How does a binder grip the exposed edge of a β-sheet, where backbone groups seek hydrogen-bond partners and nonpolar side chains lie among charged ones? That is the problem posed by this site on a phosphocarrier protein from Bacillota, since any polar group that gives up its water needs something in return.

Target sequence: MVKEKVLVKNPIGVHLRPAGDIAEAAIKFKKCEVYLSCGGRTVNGKSLLSILSLGIKQNSEFEIICDGEDEETALKAILASLGSDL

The binder is a 125-residue nanobody with binding loops CDR1, CDR2 and CDR3.

Starting sequence: EVQLLESGGGEVQPGGSLRLSCAASGFTLSNEYMSWYRQAPGKQREWVSTIATDGRTFYAESVKGRFTISRDNAKNTLYLQMSSLRAEDTAVYYCAKSLNPNYVVLHNDEGKGYWGQGTLVTVKP

Predicted starting complex, target first:
């Protein structure tokens, strides 16, 4: 299991496009479970609708959790989908 | 030109307190996500605390309840008030300005912002 915390600067938050980018990256890792956690709620990070249900807003934090085969590679791919390295 | 200058480090006994300062120039500090990181000898640089543009604060679990990040917008200065210091808090402390317009990845410090020179905090055994 690996985790990373992300703070959201984007005024719109984790809206449809970044949520879709996260889910698309995560679904490629079939033997790795991916979760997003925000505000005490944890959802399936491979599900676009579940990610959107978190309502992740500007100036808040969320956590990406990867647990399974290639979990470090999965985390890196999801962070890259957000432009984590700019 | 963006410049960050950390100060306020020193030697302190366990349980003691220090306040670190980071004087910023070349940008308005309150318009940016500002962070403190630290690097102990032989270890990777680790995230300590962040203050968002709206004033929300975020802390690593290891320092939560003991450290307080703040800023003084009139002085364009970032602070880290450290209390209940422990030996594991011994490190060089850096302030940092994030460059990513959308996200800050809290444990990834690899050249994603401007860094100061650092200020050494030593907590004696």
């Amino acid at each position: 299991m690996v985790k990373e915390k992300v703070l959201v600067k984007n005024p719109i938050g984790v809206h449809l496009r970044p949520a879709g980018d996260i889910a698309e990256a995560a679904i490629k890792f079939k033997k790795c479970e991916v979760y997003l956690s925000c505000g005490g709620r944890t959802v399936n990070g491979k599900s676009l609708l579940s990610i959107l249900s978190l309502g992740i807003k500007q100036n808040s934090e969320f956590e990406i959790i990867c647990d399974g085969e290639d979990e470090e590679t999965a985390l890196k791919a999801i962070l890259a989908s957000l432009g984590s390295d700019l | 030109e963006v410049q960050l200058l950390e100060s306020g480090g020193g030697e302190v006994q366990p349980g003691g307190s220090l306040r670190l300062s980071c004087a910023a120039s070349g940008f308005t500090l309150s318009n940016e996500y500002m962070s403190w990181y630290r690097q102990a000898p032989g270890k990777q640089r680790e995230w300590v605390s962040t203050i968002a543009t709206d004033g929300r604060t975020f802390y690593a679990e290891s320092v939560k309840g003991r450290f307080t990040i703040s800023r003084d917008n009139a002085k364009n200065t970032l602070y880290l008030q450290m209390s209940s210091l422990r030996a594991e808090d011994t490190a060089v402390y850096y302030c940092a300005k994030s460059l990513n317009p959308n996200y800050v990845v809290l444990h990834n410090d690899e050249g994603k912002g401007y860094w100061g020179q650092g200020t050494l905090v030593t907590v004696k055994p």

All structures and binding effects here are computed predictions, not experimental measurements. Numbering runs sequentially along each chain, without an antibody scheme. Every change is made in the binder, and each mutant is compared with the parent sequence, meaning the best design so far.

What happens when CDR3 takes three changes: asparagine 102 to phenylalanine, valine 105 to phenylalanine and leucine 106 to arginine?

Prediction: A loss in modelled binding. In the parent sequence, Asn102 and Leu106 pair with the target's backbone, while Val105 rests against target Glu4 and Leu79. The mutant cannot be placed reliably, so its contacts are unknown, though added bulk may disturb the pairing.

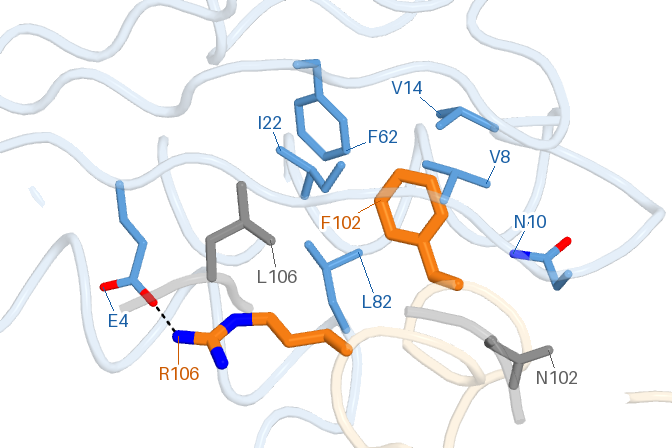
Asparagine 102 to phenylalanine and leucine 106 to arginine, with old side chains gray, new ones orange and target residues, including Glu4 and Asn10, blue. These views use one predicted model apiece and draw its polar contacts as dashes; a bond that most other predictions lack is treated as absent in the text.

How does the binder fare with aspartate 54 to threonine in CDR2, plus leucine 99 to isoleucine and valine 104 to lysine in CDR3?

Prediction: A loss is expected, with no dependable pose. Asp54 originally hydrogen-bonds to target Asn59, and Leu99 grazes target Leu86. Val104 lies against target Lys9, where a second lysine could bring charge repulsion.

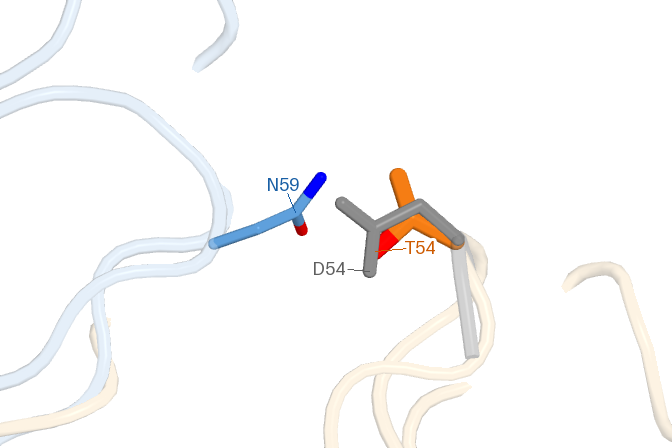
Aspartate 54 to threonine, overlaid on the parent's pose beside target Asn59.

What follows from phenylalanine 58 to tyrosine in CDR2, with asparagine 100 to phenylalanine and leucine 106 to tyrosine in CDR3?

Prediction: The three give a predicted loss. Phe58 and Leu106 normally touch target Leu7, and Asn100 hydrogen-bonds to the backbone of target Gly83. A phenylalanine side chain cannot make that bond, but the new geometry is uncertain and no single change can be blamed.

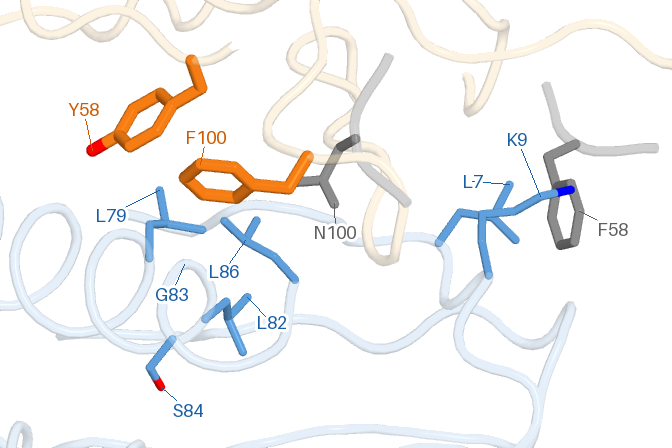
Asparagine 100 to phenylalanine and phenylalanine 58 to tyrosine, with target Leu7, Lys9, Gly83 and Leu86.

What does valine 105 to isoleucine do alone?

Prediction: Essentially no change, and the parent sequence stays. The longer side chain keeps contact with target Glu4 but not Leu79, and binder His107 loses a hydrogen bond to Glu4. The extra carbon seems tolerated without benefit.

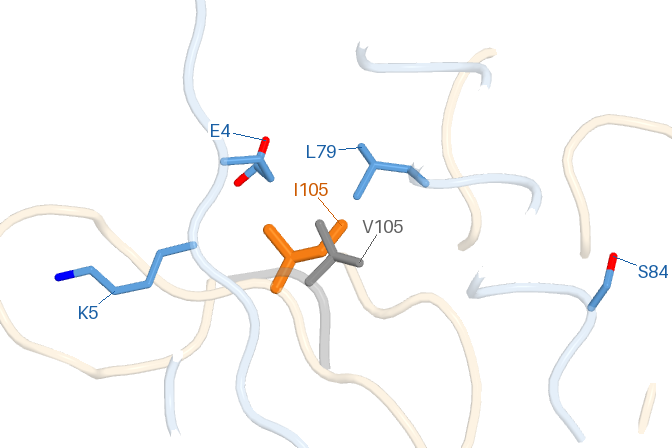
Valine 105 to isoleucine, with target Glu4, Lys5, Leu79 and Ser84.

What if aspartate 54 to tyrosine accompanies tyrosine 103 to proline in CDR3?

Prediction: This mutant shows a predicted loss. It removes both the carboxylate that bonds to target Asn59 and the ring that lies against target Val6, Val8 and Leu82. No clear pose emerges, and proline might also distort the loop's pairing with the target strand.

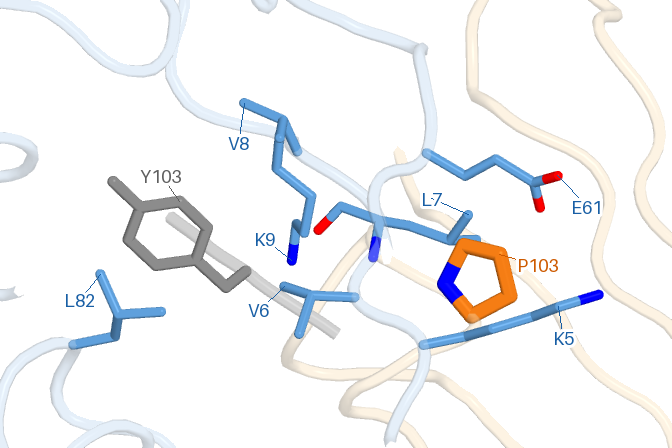
Tyrosine 103 to proline, overlaid on the parent's pose near target Val6, Val8 and Leu82.

How much does arginine 56 to threonine in CDR2 matter?

Prediction: Modelled binding is about level, so the change is not kept. Arg56 donates a hydrogen bond to the backbone of target Asn59, whereas Thr56 makes no lasting contact. That bond appears to contribute little.

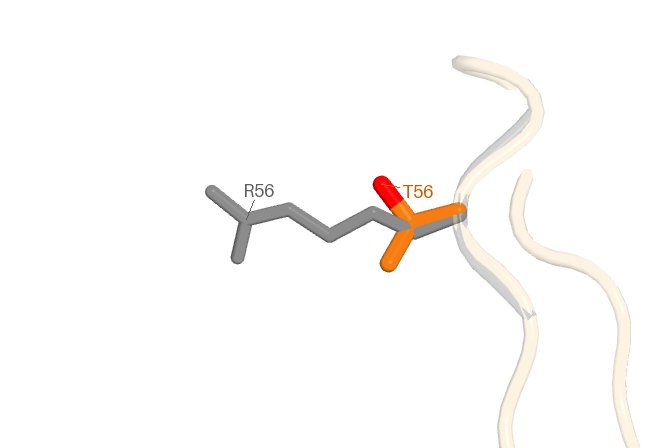
Arginine 56 to threonine, with no target residue close enough to draw.

What is the effect of threonine 50 to arginine, also in CDR2?

Prediction: A computed loss. Thr50 only brushes target Leu7. The mutant's placement is unresolved, but a long, charged side chain probably fits poorly beside this nonpolar residue.

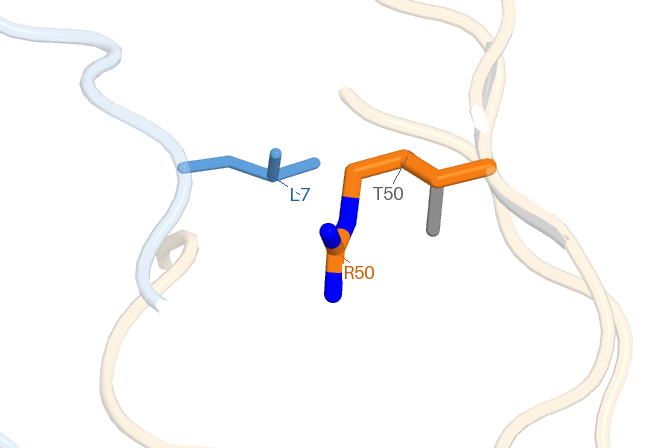
Threonine 50 to arginine, overlaid on the parent's pose beside target Leu7.

What comes of tyrosine 33 to glutamate in CDR1, together with arginine 56 to lysine and tyrosine 103 to aspartate?

Prediction: The result is a predicted loss, without a trustworthy pose. Tyr33 ordinarily covers target Leu7 and Lys9 and, like Arg56, bonds to target Asn59. Replacing both tyrosines with carboxylates plausibly trades nonpolar packing for charges that are costly to bury.

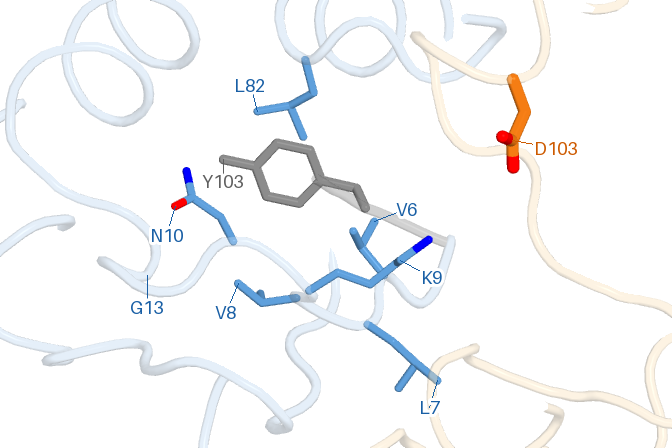
Tyrosine 103 to aspartate, overlaid on the parent's pose near target Val6, Val8 and Leu82.

How does tyrosine 33 to leucine perform alongside lysine 112 to tyrosine in CDR3?

Prediction: A loss is predicted for the pair. Lys112 has no stable target contact to give up, while leucine lacks the ring and hydroxyl that Tyr33 uses at the interface. Position 33 is the likelier cause, although the mutant has no reliable structure to confirm it.

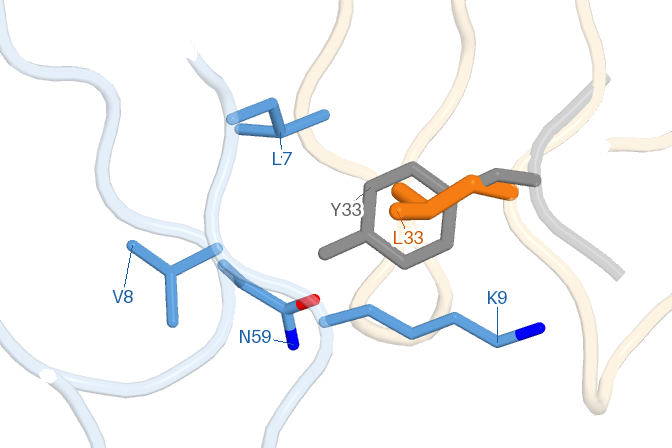
Tyrosine 33 to leucine, with target Leu7, Lys9 and Asn59.

What do valine 105 to phenylalanine and leucine 106 to arginine do when binder Asn102 is left in place?

Prediction: They bring a predicted loss by themselves. Phenylalanine may crowd the space beside target Glu4 and Leu79, and arginine adds positive charge where leucine touched target Lys5 and Leu7. With the pose undetermined, either explanation is possible.

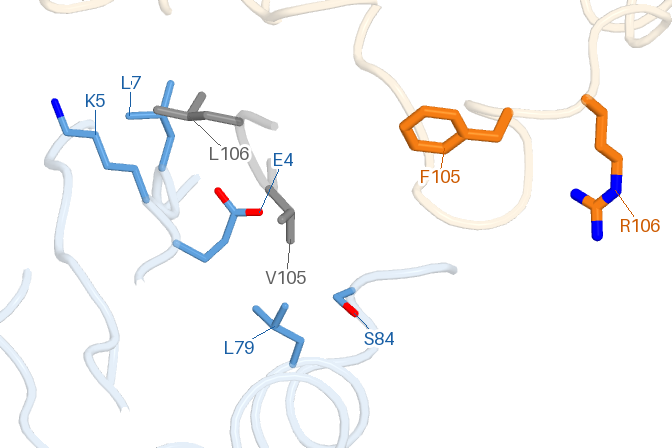
Valine 105 to phenylalanine and leucine 106 to arginine, overlaid on the parent's pose near target Glu4, Lys5, Leu7 and Leu79.

What happens with histidine 107 to serine in CDR3?

Prediction: A large predicted gain makes this mutant the parent sequence. Serine gives up histidine's packing against target Glu4 but keeps both backbone and side-chain hydrogen bonds to it. Binder Asn102 and Tyr103 gain bonds to the backbone of target Leu82 and Leu79, respectively. Binder Leu106 reaches target Val6, while Tyr103 leaves target Val8. A smaller hydrogen-bond donor may let the whole loop settle better.

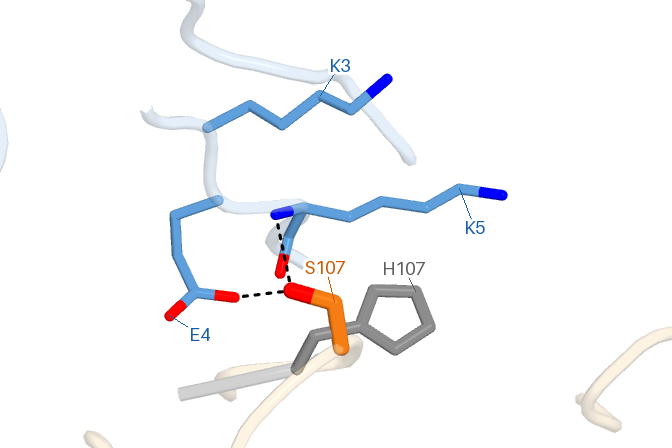
Histidine 107 to serine, with target Lys3, Glu4 and Lys5.

With Ser107 carried forward, what does valine 104 to tryptophan do?

Prediction: The predicted loss is large. Val104 pairs its backbone with target Leu7 and leans on target Lys9. No convincing pose is found for tryptophan, whose indole may be too bulky to let the strands meet.

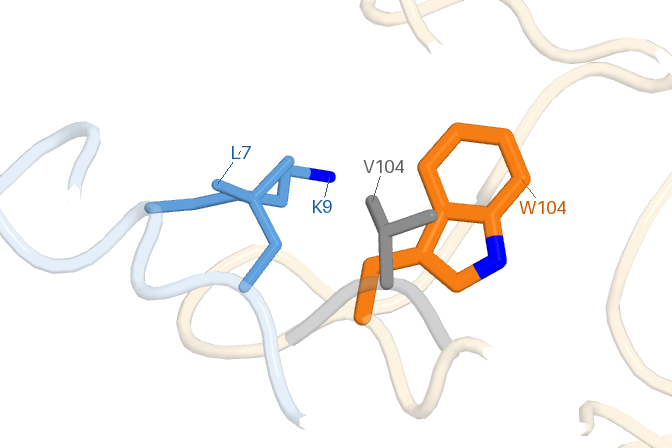
Valine 104 to tryptophan, with target Leu7 and Lys9.

How do tyrosine 103 to glutamate and valine 105 to leucine fare together?

Prediction: They produce a large computed loss and an uncertain pose. Glutamate puts charge where Tyr103 meets target Val6, Leu79 and Leu82, all nonpolar. Beside target Glu4, leucine also lacks the β-branching that suits valine to a strand. Both could contribute.

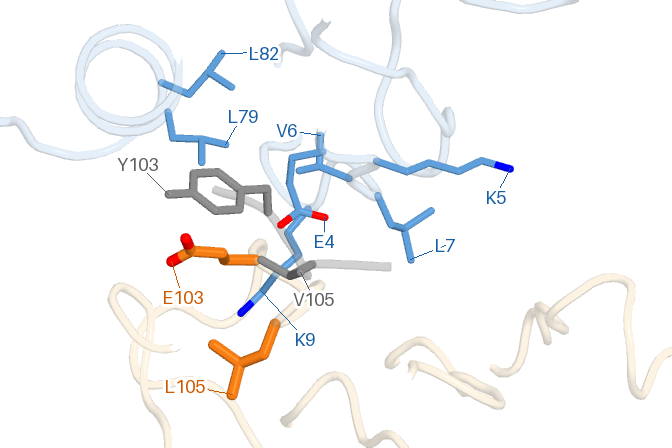
Tyrosine 103 to glutamate and valine 105 to leucine, overlaid on the parent's pose near target Glu4, Val6, Leu79 and Leu82.

What results from serine 98 to proline, serine 107 to threonine and glutamate 110 to aspartate, all in CDR3?

Prediction: Modelled binding suffers a large loss. In the parent sequence, Ser98 skims target Lys9, Ser107 bonds to target Glu4, and Glu110 has no persistent target partner. Proline could bend the loop or threonine could crowd it, but without a dependable pose the cause stays open.

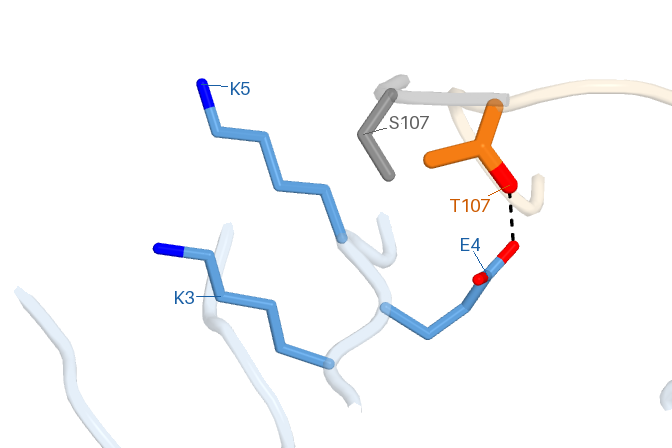
Serine 107 to threonine, with target Lys3, Glu4 and Lys5.

What about tyrosine 33 to leucine, with tyrosine 103 to phenylalanine and asparagine 108 to tryptophan in CDR3?

Prediction: A large loss is expected. The mutant, which cannot be positioned with confidence, lacks the hydroxyls that bond to target Asn59 and the Leu79 backbone. It also adds bulk where Asn108 scarcely reaches target Glu4. Leu33 recurs in a losing mutant, though again not alone.

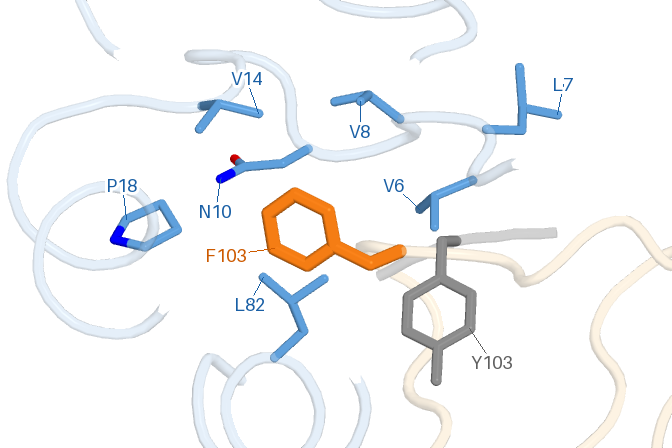
Tyrosine 103 to phenylalanine, with target Val6, Val8, Pro18 and Leu82.

How does the binder respond to leucine 99 to arginine and leucine 106 to tyrosine?

Prediction: With a large predicted gain, and both changes enter the parent sequence. Tyr106 retains the backbone pairing with target Lys5 and the packing against Lys5, Leu7 and Glu61, dropping Val6 but adding a hydrogen bond to Glu61. Binder Asn100 gains a bond to the backbone of target Leu82, while binder Asn102 and Tyr103 lose their recently acquired ones.

Position 99 makes no steady contact before or after, so tyrosine offers the more visible explanation, though neither change is isolated. Its appearance in an earlier losing mutant suggests that context matters.

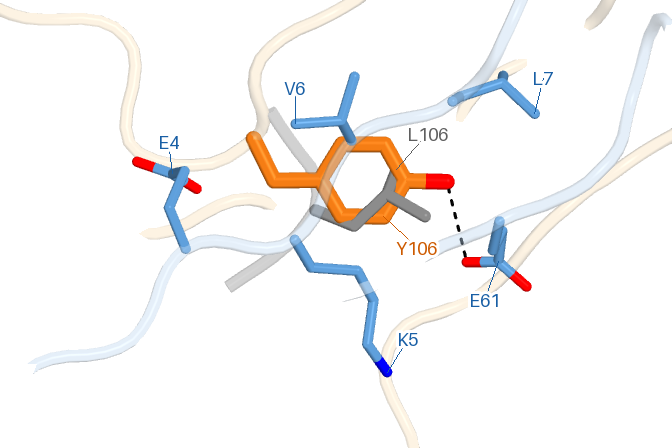
Leucine 106 to tyrosine, with target Lys5, Leu7 and Glu61.

On this parent sequence, what does valine 105 to alanine do?

Prediction: It causes a large predicted loss. Val105 fills the space against target Glu4 and Leu79. The mutant has no well-defined pose, and a lone methyl group is probably too small to support the loop there.

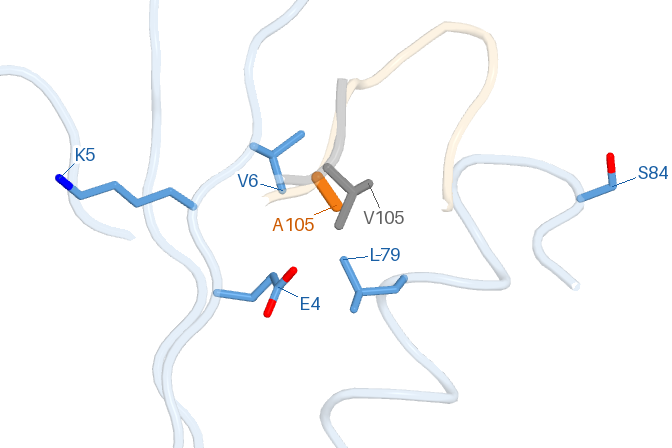
Valine 105 to alanine, with target Glu4, Val6, Leu79 and Ser84.

What is the effect of tyrosine 33 to phenylalanine?

Prediction: A large loss in computed binding. The ring still covers target Leu7 and Lys9, but its hydrogen bond to target Asn59 disappears, as does binder Phe58's contact with Asn59. Binder Arg56 regains a bond to that residue's backbone without making up the difference. Since only the hydroxyl is removed, its bond is likely important.

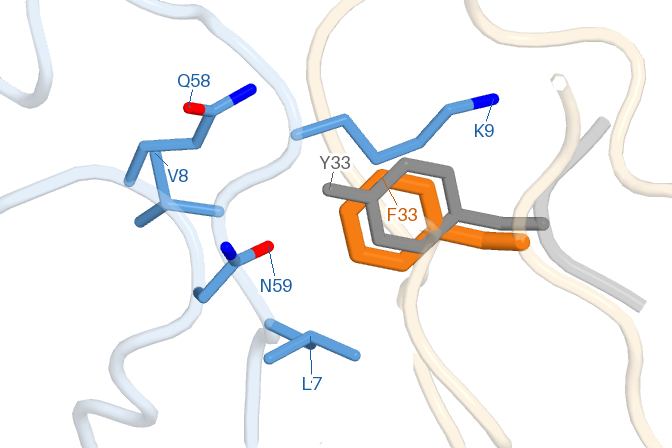
Tyrosine 33 to phenylalanine, with target Leu7, Lys9 and Asn59.

What happens when arginine 56 to serine, valine 105 to isoleucine and asparagine 108 to serine are combined?

Prediction: A gain is predicted, and all three are kept. Ile105 touches target Val6 and Ser84 as well as Glu4 and Leu79. Ser56 only grazes target Asn59, where arginine packed, and Ser108 newly brushes target Ser84 and Leu86. Binder Ser98 stops packing against target Lys9. Fuller packing at 105 may help, but isoleucine alone was neutral earlier, so any benefit seems to depend on other changes.

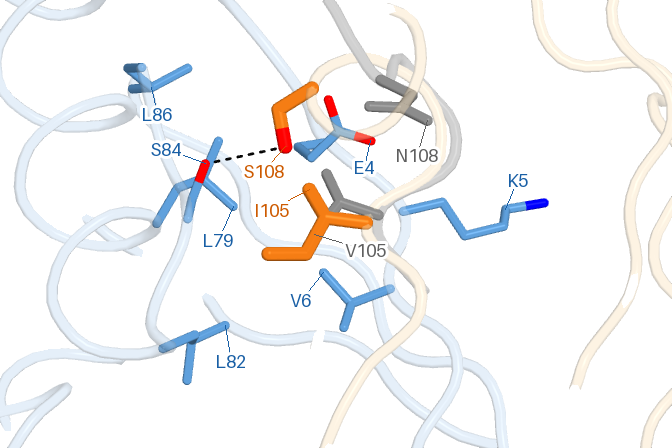
Valine 105 to isoleucine and asparagine 108 to serine, with target Glu4, Val6, Leu79, Ser84 and Leu86.

This mutant is the best design overall, with a confidently modelled interface and a large predicted gain over the start. It carries Ser56, Arg99, Ile105, Tyr106, Ser107 and Ser108.

Final sequence: EVQLLESGGGEVQPGGSLRLSCAASGFTLSNEYMSWYRQAPGKQREWVSTIATDGSTFYAESVKGRFTISRDNAKNTLYLQMSSLRAEDTAVYYCAKSRNPNYVIYSSDEGKGYWGQGTLVTVKP

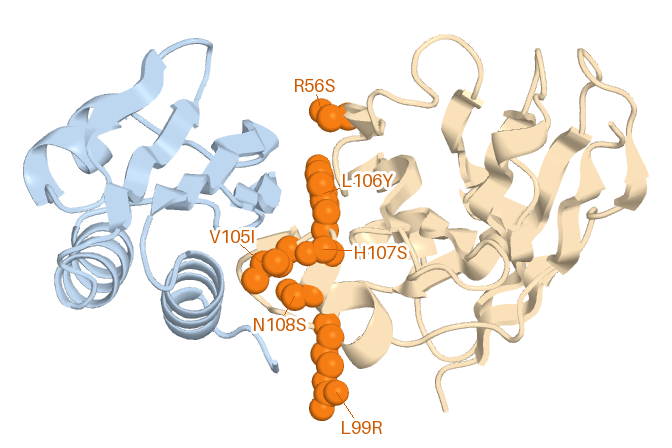
The final complex, with the target pale blue, the binder pale orange and side chains that differ from the start as orange spheres.

Against this target, the predictions favor a CDR3 that runs along the exposed strand, with binder Asn102, Val104 and Tyr106 pairing with the backbone of target Lys9 and Asn10, Leu7, and Lys5, respectively. They favor a medium, β-branched side chain at 105 and a small hydrogen-bond donor at 107 facing target Glu4. In the best model, Tyr103 covers target Val6, Val8 and Leu82, Tyr106 bonds to target Glu61, and Asn100 holds the backbone of target Leu82 and Gly83.

Outside CDR3, the preferred residue at 33 is tyrosine, its ring on target Leu7 and Lys9 and its hydroxyl bonded to Asn59. Binder Asp54 and Phe58 support the same patch, while position 56 is tolerant.

The predictions argue against removing the hydroxyl at 33, shrinking 105 to alanine, or placing tryptophan at 104 or arginine at 50. Acidic residues or proline at 103, and phenylalanine at 105 with arginine at 106, also look unfavorable, although that evidence comes only from combined changes.